User: A phenylalanine in a loop, next to a tyrosine, marks this site on a DUF4318 domain-containing protein from Bacillota.

Target: MAIFKKEVFNMFSKDRFVIELDDRYFNQKDLINAACGYLNNQGKKCEIVNIYTLLIDGKKYSATERNLNMGGVPLQQVIVKEIKN

Starting nanobody: QLQLVETGGGLVKPGGSLRLSCVVSGFSVYDYRMAWVRQAPGKELEWVSDIIALIDETYYADSVKGRFTISTDNAKNTLYLQMSSLKPEDTAVYYCARKDVGYPNRYAYWGQGTQVTVSS

Backbone model:
């Protein structure tokens, strides 16, 4: 069965992204691992700091779930937001 | 053994205030997304608020914004919900839960709940 991958970046600013992954994840560890892997495949340098924090090209970002009601199975999004010092 | 124990519920008049506490054992409230959810009689569970203390982020349902405040005391491994300007529609059993991902309102572990009654 083919898993199709959908990429959506919301460009409100350089400090916030929205990622829609090919699969649905049911724990935060798997979700953040998948998001980090996606970003690395897109040419970013991404490392996991903790289960809610990514290091992307030297900057820290939070990675949290948002579900959008699409009239059926909710769309699972990962909100990647820069953590300002 | 994981355990979440809610306290602080009771009877309060409209406009009053109440602080709920959830003492957690078996995992750190600092490390996970922790939520308050409620269930009014005959109604479905309603997400109220959650916090990710590790990244200092808080979230609120529109129905409680400006009236409720979620917080943690990490040294006591305790989650709080400070409720003010209480209304009769806030009457419910309030649960402390560890929120998970996948679907809206998906929770891994639950407390037994504490009753809040807002009535004249």
């Amino acid at each position: 069965m083919a898993i199709f991958k959908k990429e959506v970046f919301n460009m409100f600013s350089k400090d916030r992204f929205v990622i829609e992954l090919d699969d649905r994840y049911f724990n935060q560890k798997d979700l953040i691992n998948a998001a980090c892997g996606y970003l690395n495949n897109q040419g970013k340098k991404c490392e996991i700091v903790n289960i809610y924090t990514l290091l992307i090209d030297g900057k820290k970002y939070s990675a949290t779930e948002r579900n959008l009601n699409m009239g059926g199975v909710p769309l699972q999004q990962v909100i990647v937001k820069e953590i300002k010092n | 053994q994981l355990q979440l124990v809610e306290t602080g519920g009771g009877l309060v008049k409209p406009g009053g205030s109440l602080r709920l506490s959830c003492v957690v054992s078996g995992f750190s409230v600092y490390d996970y997304r922790m939520a308050w959810v409620r269930q009014a009689p005959g109604k479905e569970l309603e997400w109220v608020s959650d916090i990710i203390a590790l990244i200092d982020e808080t979230y609120y349902a529109d129905s409680v914004k400006g009236r409720f405040t979620i917080s943690t005391d990490n040294a006591k491994n305790t989650l709080y919900l400070q409720m003010s300007s209480l209304k009769p529609e806030d009457t419910a059993v309030y649960y402390c839960a560890r929120k998970d991902v996948g679907y809206p309102n998906r929770y891994a572990y639950w407390g037994q709940g504490t009753q809040v009654t807002v009535s004249s």

What is the evidence on how they meet?

Reply: All structures and outcomes here are computed predictions, untested by experiment.

User: In the binder's CDR3, Val101 rests against target Phe26, Asn27 and Glu65, Asp100 grazes the site, and Lys99 has no lasting contact. Does K99R/D100Q/V101F outperform the start?

Reply: Yes, it is predicted to, and it becomes the parent sequence. Phe101 keeps valine's partners and adds target Tyr25, Gln28 and Leu31, while Arg99 and Gln100 touch little or nothing. The ring probably fills this patch better, though the three changes share the credit.

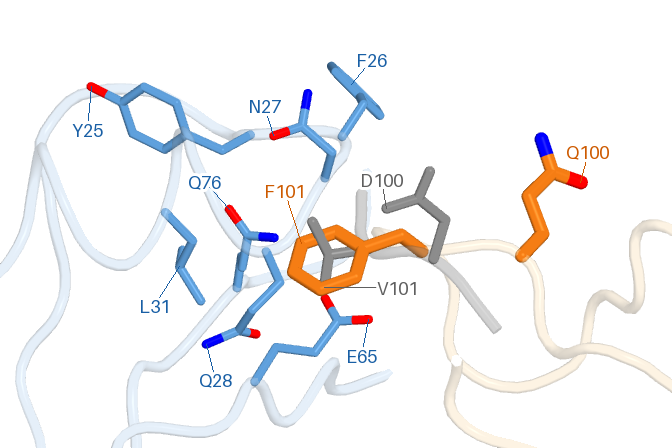
V101F and D100Q near target Tyr25, Phe26 and Glu65, with old side chains gray, new ones orange and target residues blue. Throughout, dashed lines are the polar contacts of just the one model drawn; some don't hold up in repeat predictions, and the text doesn't count them.

User: F101I replaces that ring and its broad contact. Does the binder attach better?

Reply: No, it is predicted to attach less well. Ile101 loses target Gln28 but keeps the other partners, suggesting that a branched hydrophobic chain lacks the ring's reach.

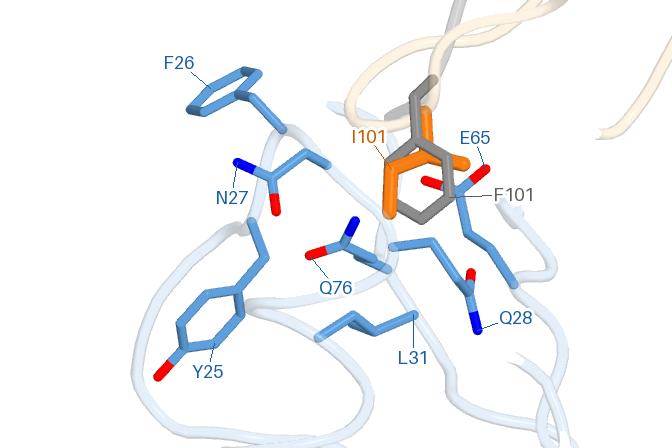
F101I beside target Phe26, Gln28 and Leu31.

User: In CDR1, Tyr32 brushes target Tyr52, and Arg33 hydrogen-bonds to target Glu65's backbone. Is Y32H/R33P bad news for binding?

Reply: Yes, predicted binding suffers greatly. His32 makes no stable contact, and Pro33 lies against target Tyr52 without the hydrogen bond. Either change could be responsible.

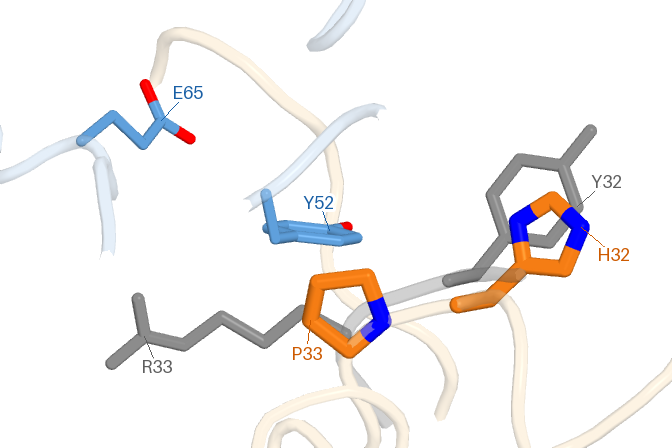
Y32H and R33P with target Tyr52 and Glu65.

User: Binder Phe101 and Tyr103 both touch target Phe26. Does F101N/Y103D push affinity up or down?

Reply: Down, in the prediction. Asn101 hydrogen-bonds to target Gln28 and Glu65 but loses Tyr25 and Leu31, and Asp103 leaves target Phe26. The polar bonds apparently cannot replace the aromatic packing.

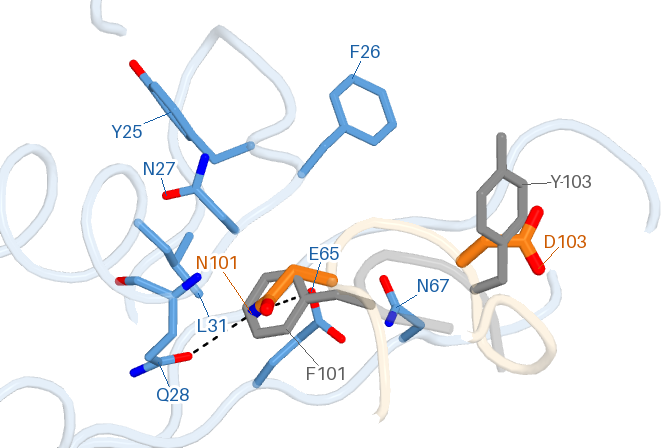
F101N and Y103D near target Phe26, Gln28 and Glu65.

User: In CDR2, Ile55 leans on target Tyr52. Does I55V outperform the parent sequence?

Reply: Yes, its computed binding is better, and it is carried forward. Val55 keeps that contact and adds target Ser62, while binder Asp31 gains a backbone hydrogen bond to target Tyr52. The shorter side chain may let the binder settle closer.

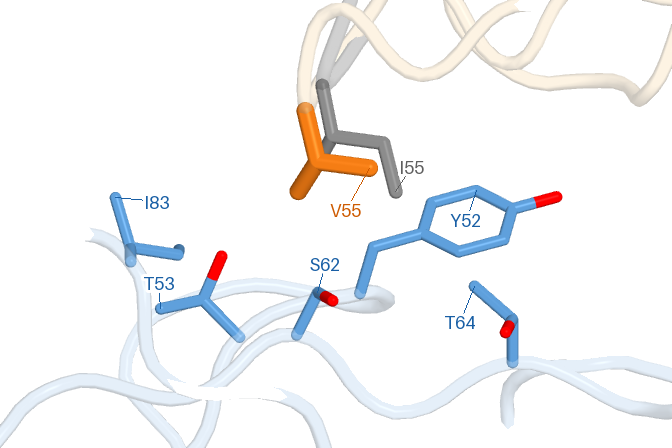
I55V beside target Tyr52, Ser62 and Thr64.

User: D31L/V55I/F101L alters both those partners of target Tyr52, plus the ring against target Phe26. Does this mutant attach better?

Reply: No, weaker attachment is expected. Binder Leu31 loses the hydrogen bond, Ile55 loses target Ser62, and Leu101 loses target Tyr25. Each loss may contribute.

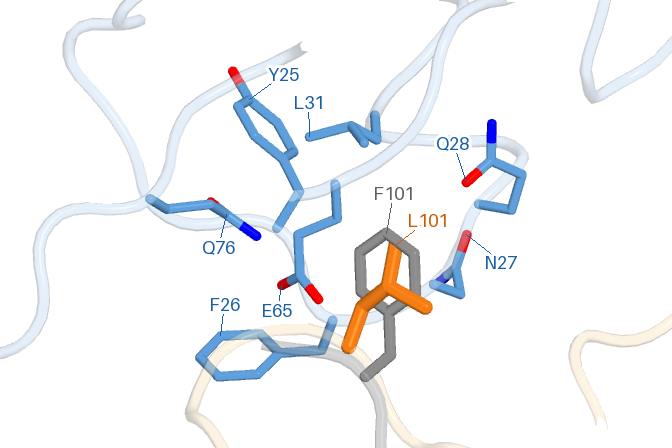
F101L beside target Tyr25, Phe26 and Gln28.

User: D31Y/V55I/R99K changes the same two partners of target Tyr52, along with Arg99, which has no regular partner. Is that bad news?

Reply: No, it is predicted to be neutral, so the parent sequence stays. Tyr31 keeps the backbone bond and adds target Ile51, perhaps offsetting Ile55's loss of target Ser62. Lys99 remains out of contact.

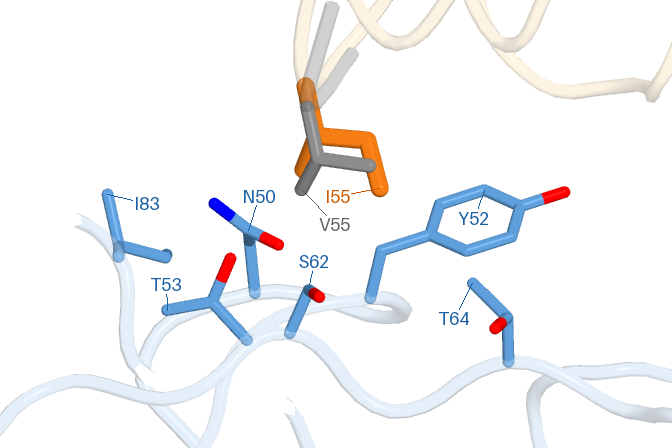
V55I near target Tyr52, Ser62 and Thr64.

User: With Val55 on target Tyr52 and Ser62, and Phe101 across its patch, does V55I/F101V move affinity up or down?

Reply: Down, as modelled. Val101 reaches only target Phe26 and Asn27, Ile55 loses target Ser62, and binder Asp31's bond disappears. Valine seems too small for the ring's place, although both changes may cost something.

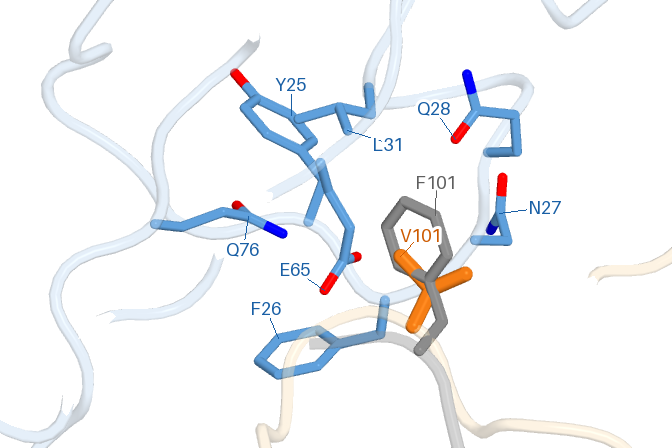
F101V beside target Phe26, Asn27 and Glu65.

User: Binder Asp31 and Arg33 hydrogen-bond to target Tyr52 and Glu65, respectively. Does D31L/R33P outperform the parent sequence?

Reply: Yes, it is predicted to bind better and becomes the parent sequence. Both bonds go: binder Leu31 nestles against target Tyr52, and Pro33 only skims target Glu65. The binder shifts, bringing its Ile52 onto target Arg66 and its Leu54 onto target Ser62 and Thr64. Each change appeared earlier in a losing mutant, so the benefit probably depends on context and this new seating.

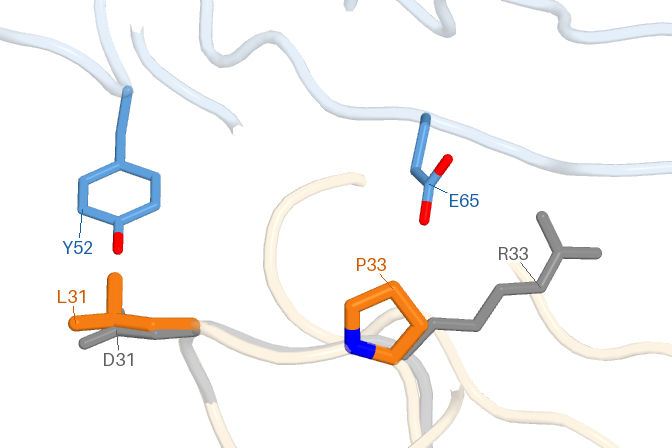
D31L and R33P near target Tyr52 and Glu65, with the old binder laid onto the new pose.

User: Val55 now touches target Ser62, Thr64, Ile79 and Lys81. Tyr103 meets target Phe26, and Pro104 covers target Asn67, Leu68, Asn69 and Pro74. Does V55Y/Y103F/P104V attach better?

Reply: No, predicted attachment is far worse. No reliable binding arrangement emerges, so contacts cannot explain it. Tyrosine might crowd valine's niche, or losing proline might loosen CDR3.

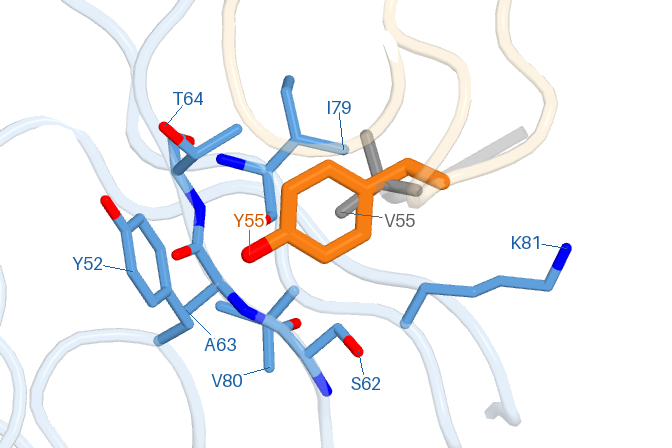
V55Y laid onto the earlier design's pose, near target Ser62, Thr64, Ile79 and Lys81.

User: Gln100 grazes target Glu65 and Asn67, Asn105 grazes target Asn69, and Tyr103 rests on target Phe26. Is Q100V/Y103V/N105L bad news?

Reply: Yes, modelled binding suffers badly. Val103 still meets target Phe26 and the other two remain marginal, but binder Asp56 loses its salt bridge to target Lys81. The CDR3 changes may disturb how CDR2 sits.

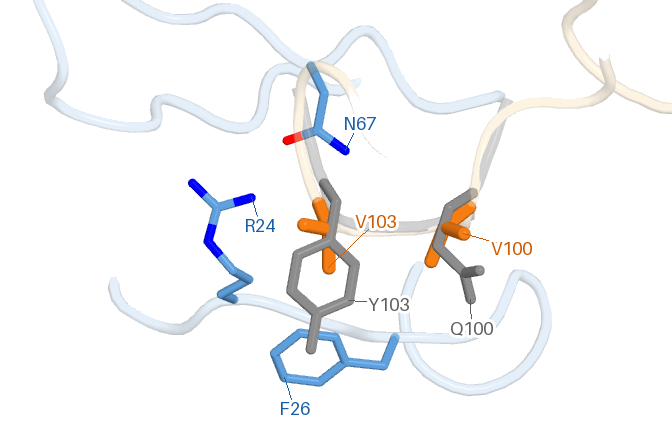
Y103V and Q100V near target Arg24, Phe26 and Asn67.

User: P104G removes the ring lying on target Asn67, Leu68, Asn69 and Pro74. Does affinity go up or down?

Reply: Sharply down, by prediction, with the binder's placement left uncertain. Glycine probably sacrifices both proline's packing surface and its backbone rigidity.

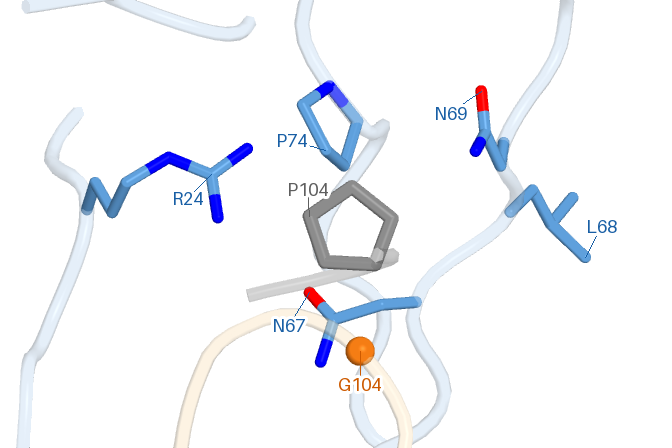
P104G beside target Asn67, Leu68, Asn69 and Pro74.

User: Binder Glu57 lies along target Arg16 and forms a salt bridge with it, while Tyr103 contacts target Phe26. Does E57D/Y103L outperform the parent sequence?

Reply: No, it is predicted to underperform by far. Asp57 keeps the bridge but loses the packing, and Leu103 still touches target Phe26. Glutamate's length or tyrosine's ring may matter, but the contacts hardly explain so large a drop.

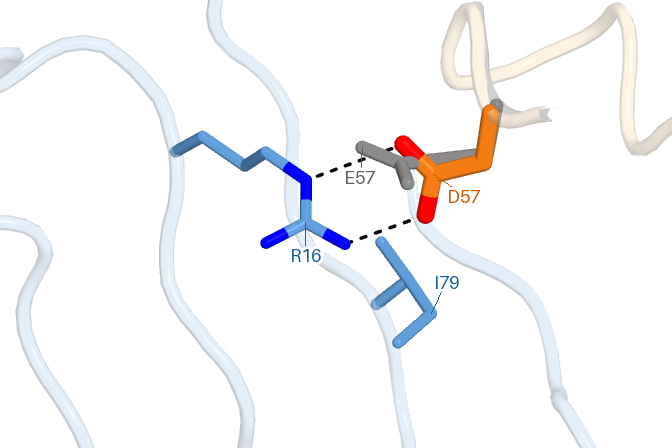
E57D with target Arg16 and Ile79.

User: Binder Gly102 hydrogen-bonds through its backbone to target Arg24 and Glu65. Does G102L attach better?

Reply: No, it is expected to attach far less well, and no trustworthy arrangement is found. There is probably no room for leucine, or the loop needs a bend that glycine allows.

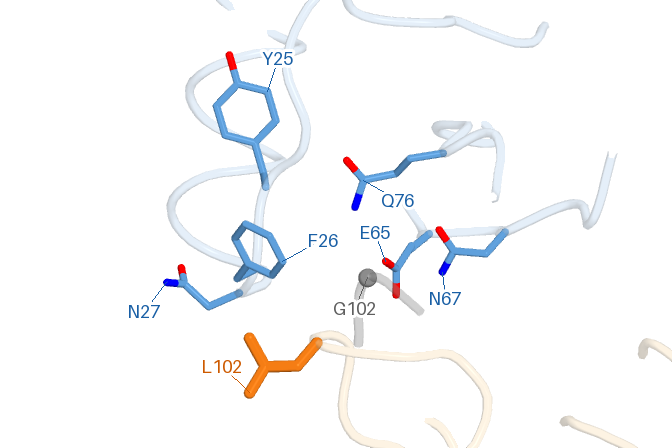
G102L near target Phe26, Glu65 and Asn67.

User: Phe101 still spans target Tyr25 through Gln28, plus Leu31 and Glu65. Is F101T bad news?

Reply: Yes, computed binding falls steeply. Thr101 hydrogen-bonds to target Gln28's backbone but loses Tyr25 and Glu65, and the binder shifts, giving up CDR2 packing against target Thr64 and Arg66. The ring likely steadies the whole interface.

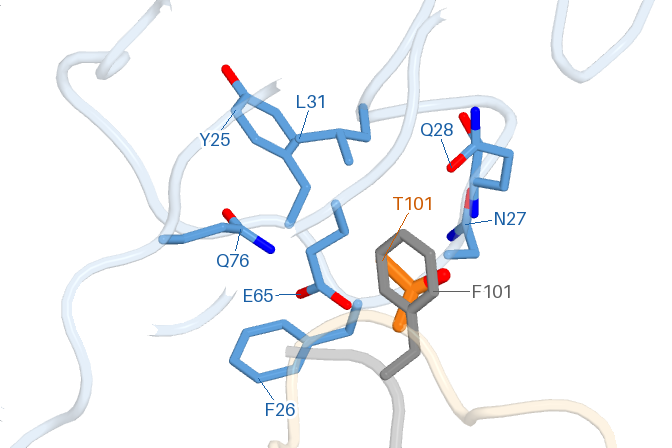
F101T beside target Tyr25, Gln28 and Glu65.

User: Binder Tyr32 brushes target Tyr52, and Leu54 sits on target Tyr52, Ser62 and Thr64. Does Y32R/L54I push affinity up or down?

Reply: Far down, according to the prediction. Both new residues keep the same partners, so the contacts leave this unexplained.

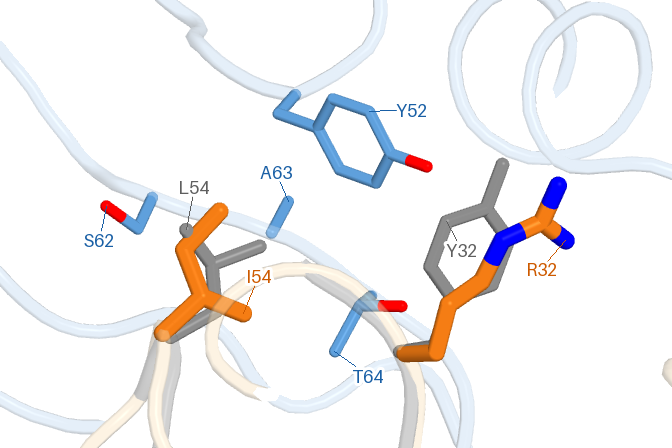
L54I and Y32R near target Tyr52, Ser62 and Thr64.

User: Which design comes out best?

Reply: The one carrying D31L/R33P/I55V/K99R/D100Q/V101F, predicted to bind far better than the start, with a confidently modelled interface.

Its sequence: QLQLVETGGGLVKPGGSLRLSCVVSGFSVYLYPMAWVRQAPGKELEWVSDIIALVDETYYADSVKGRFTISTDNAKNTLYLQMSSLKPEDTAVYYCARRQFGYPNRYAYWGQGTQVTVSS

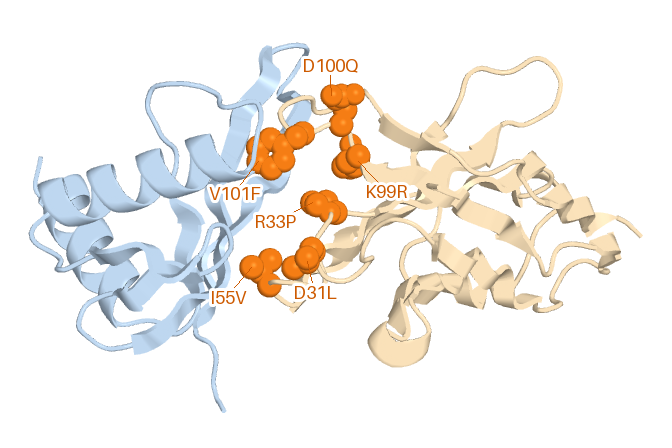
The whole final complex, with the target pale blue, the binder pale orange and side chains that differ from the start as orange spheres.

User: What does this target want from a binder?

Reply: In CDR3, the predictions favor phenylalanine at 101 against the target's Tyr25–Gln28 stretch, glycine at 102 for close backbone bonding, and proline at 104 against target Asn67–Asn69 and Pro74. Tyrosine at 103 seems worth keeping, though it is never changed alone.

In CDR2, they favor compact valine at 55 on the target's strands. The best model also has hydrophobic Ile52 and Leu54 there, Tyr59 against target Arg66, and acidic Asp56 and Glu57 paired with target Lys81 and Arg16. In CDR1, Leu31 and Pro33 are favored together.

The predictions argue against smaller or polar residues at 101, bulk at 102 and flexibility at 104. Replacing binder Tyr32 also looks risky, although both mutants that do so carry a second change.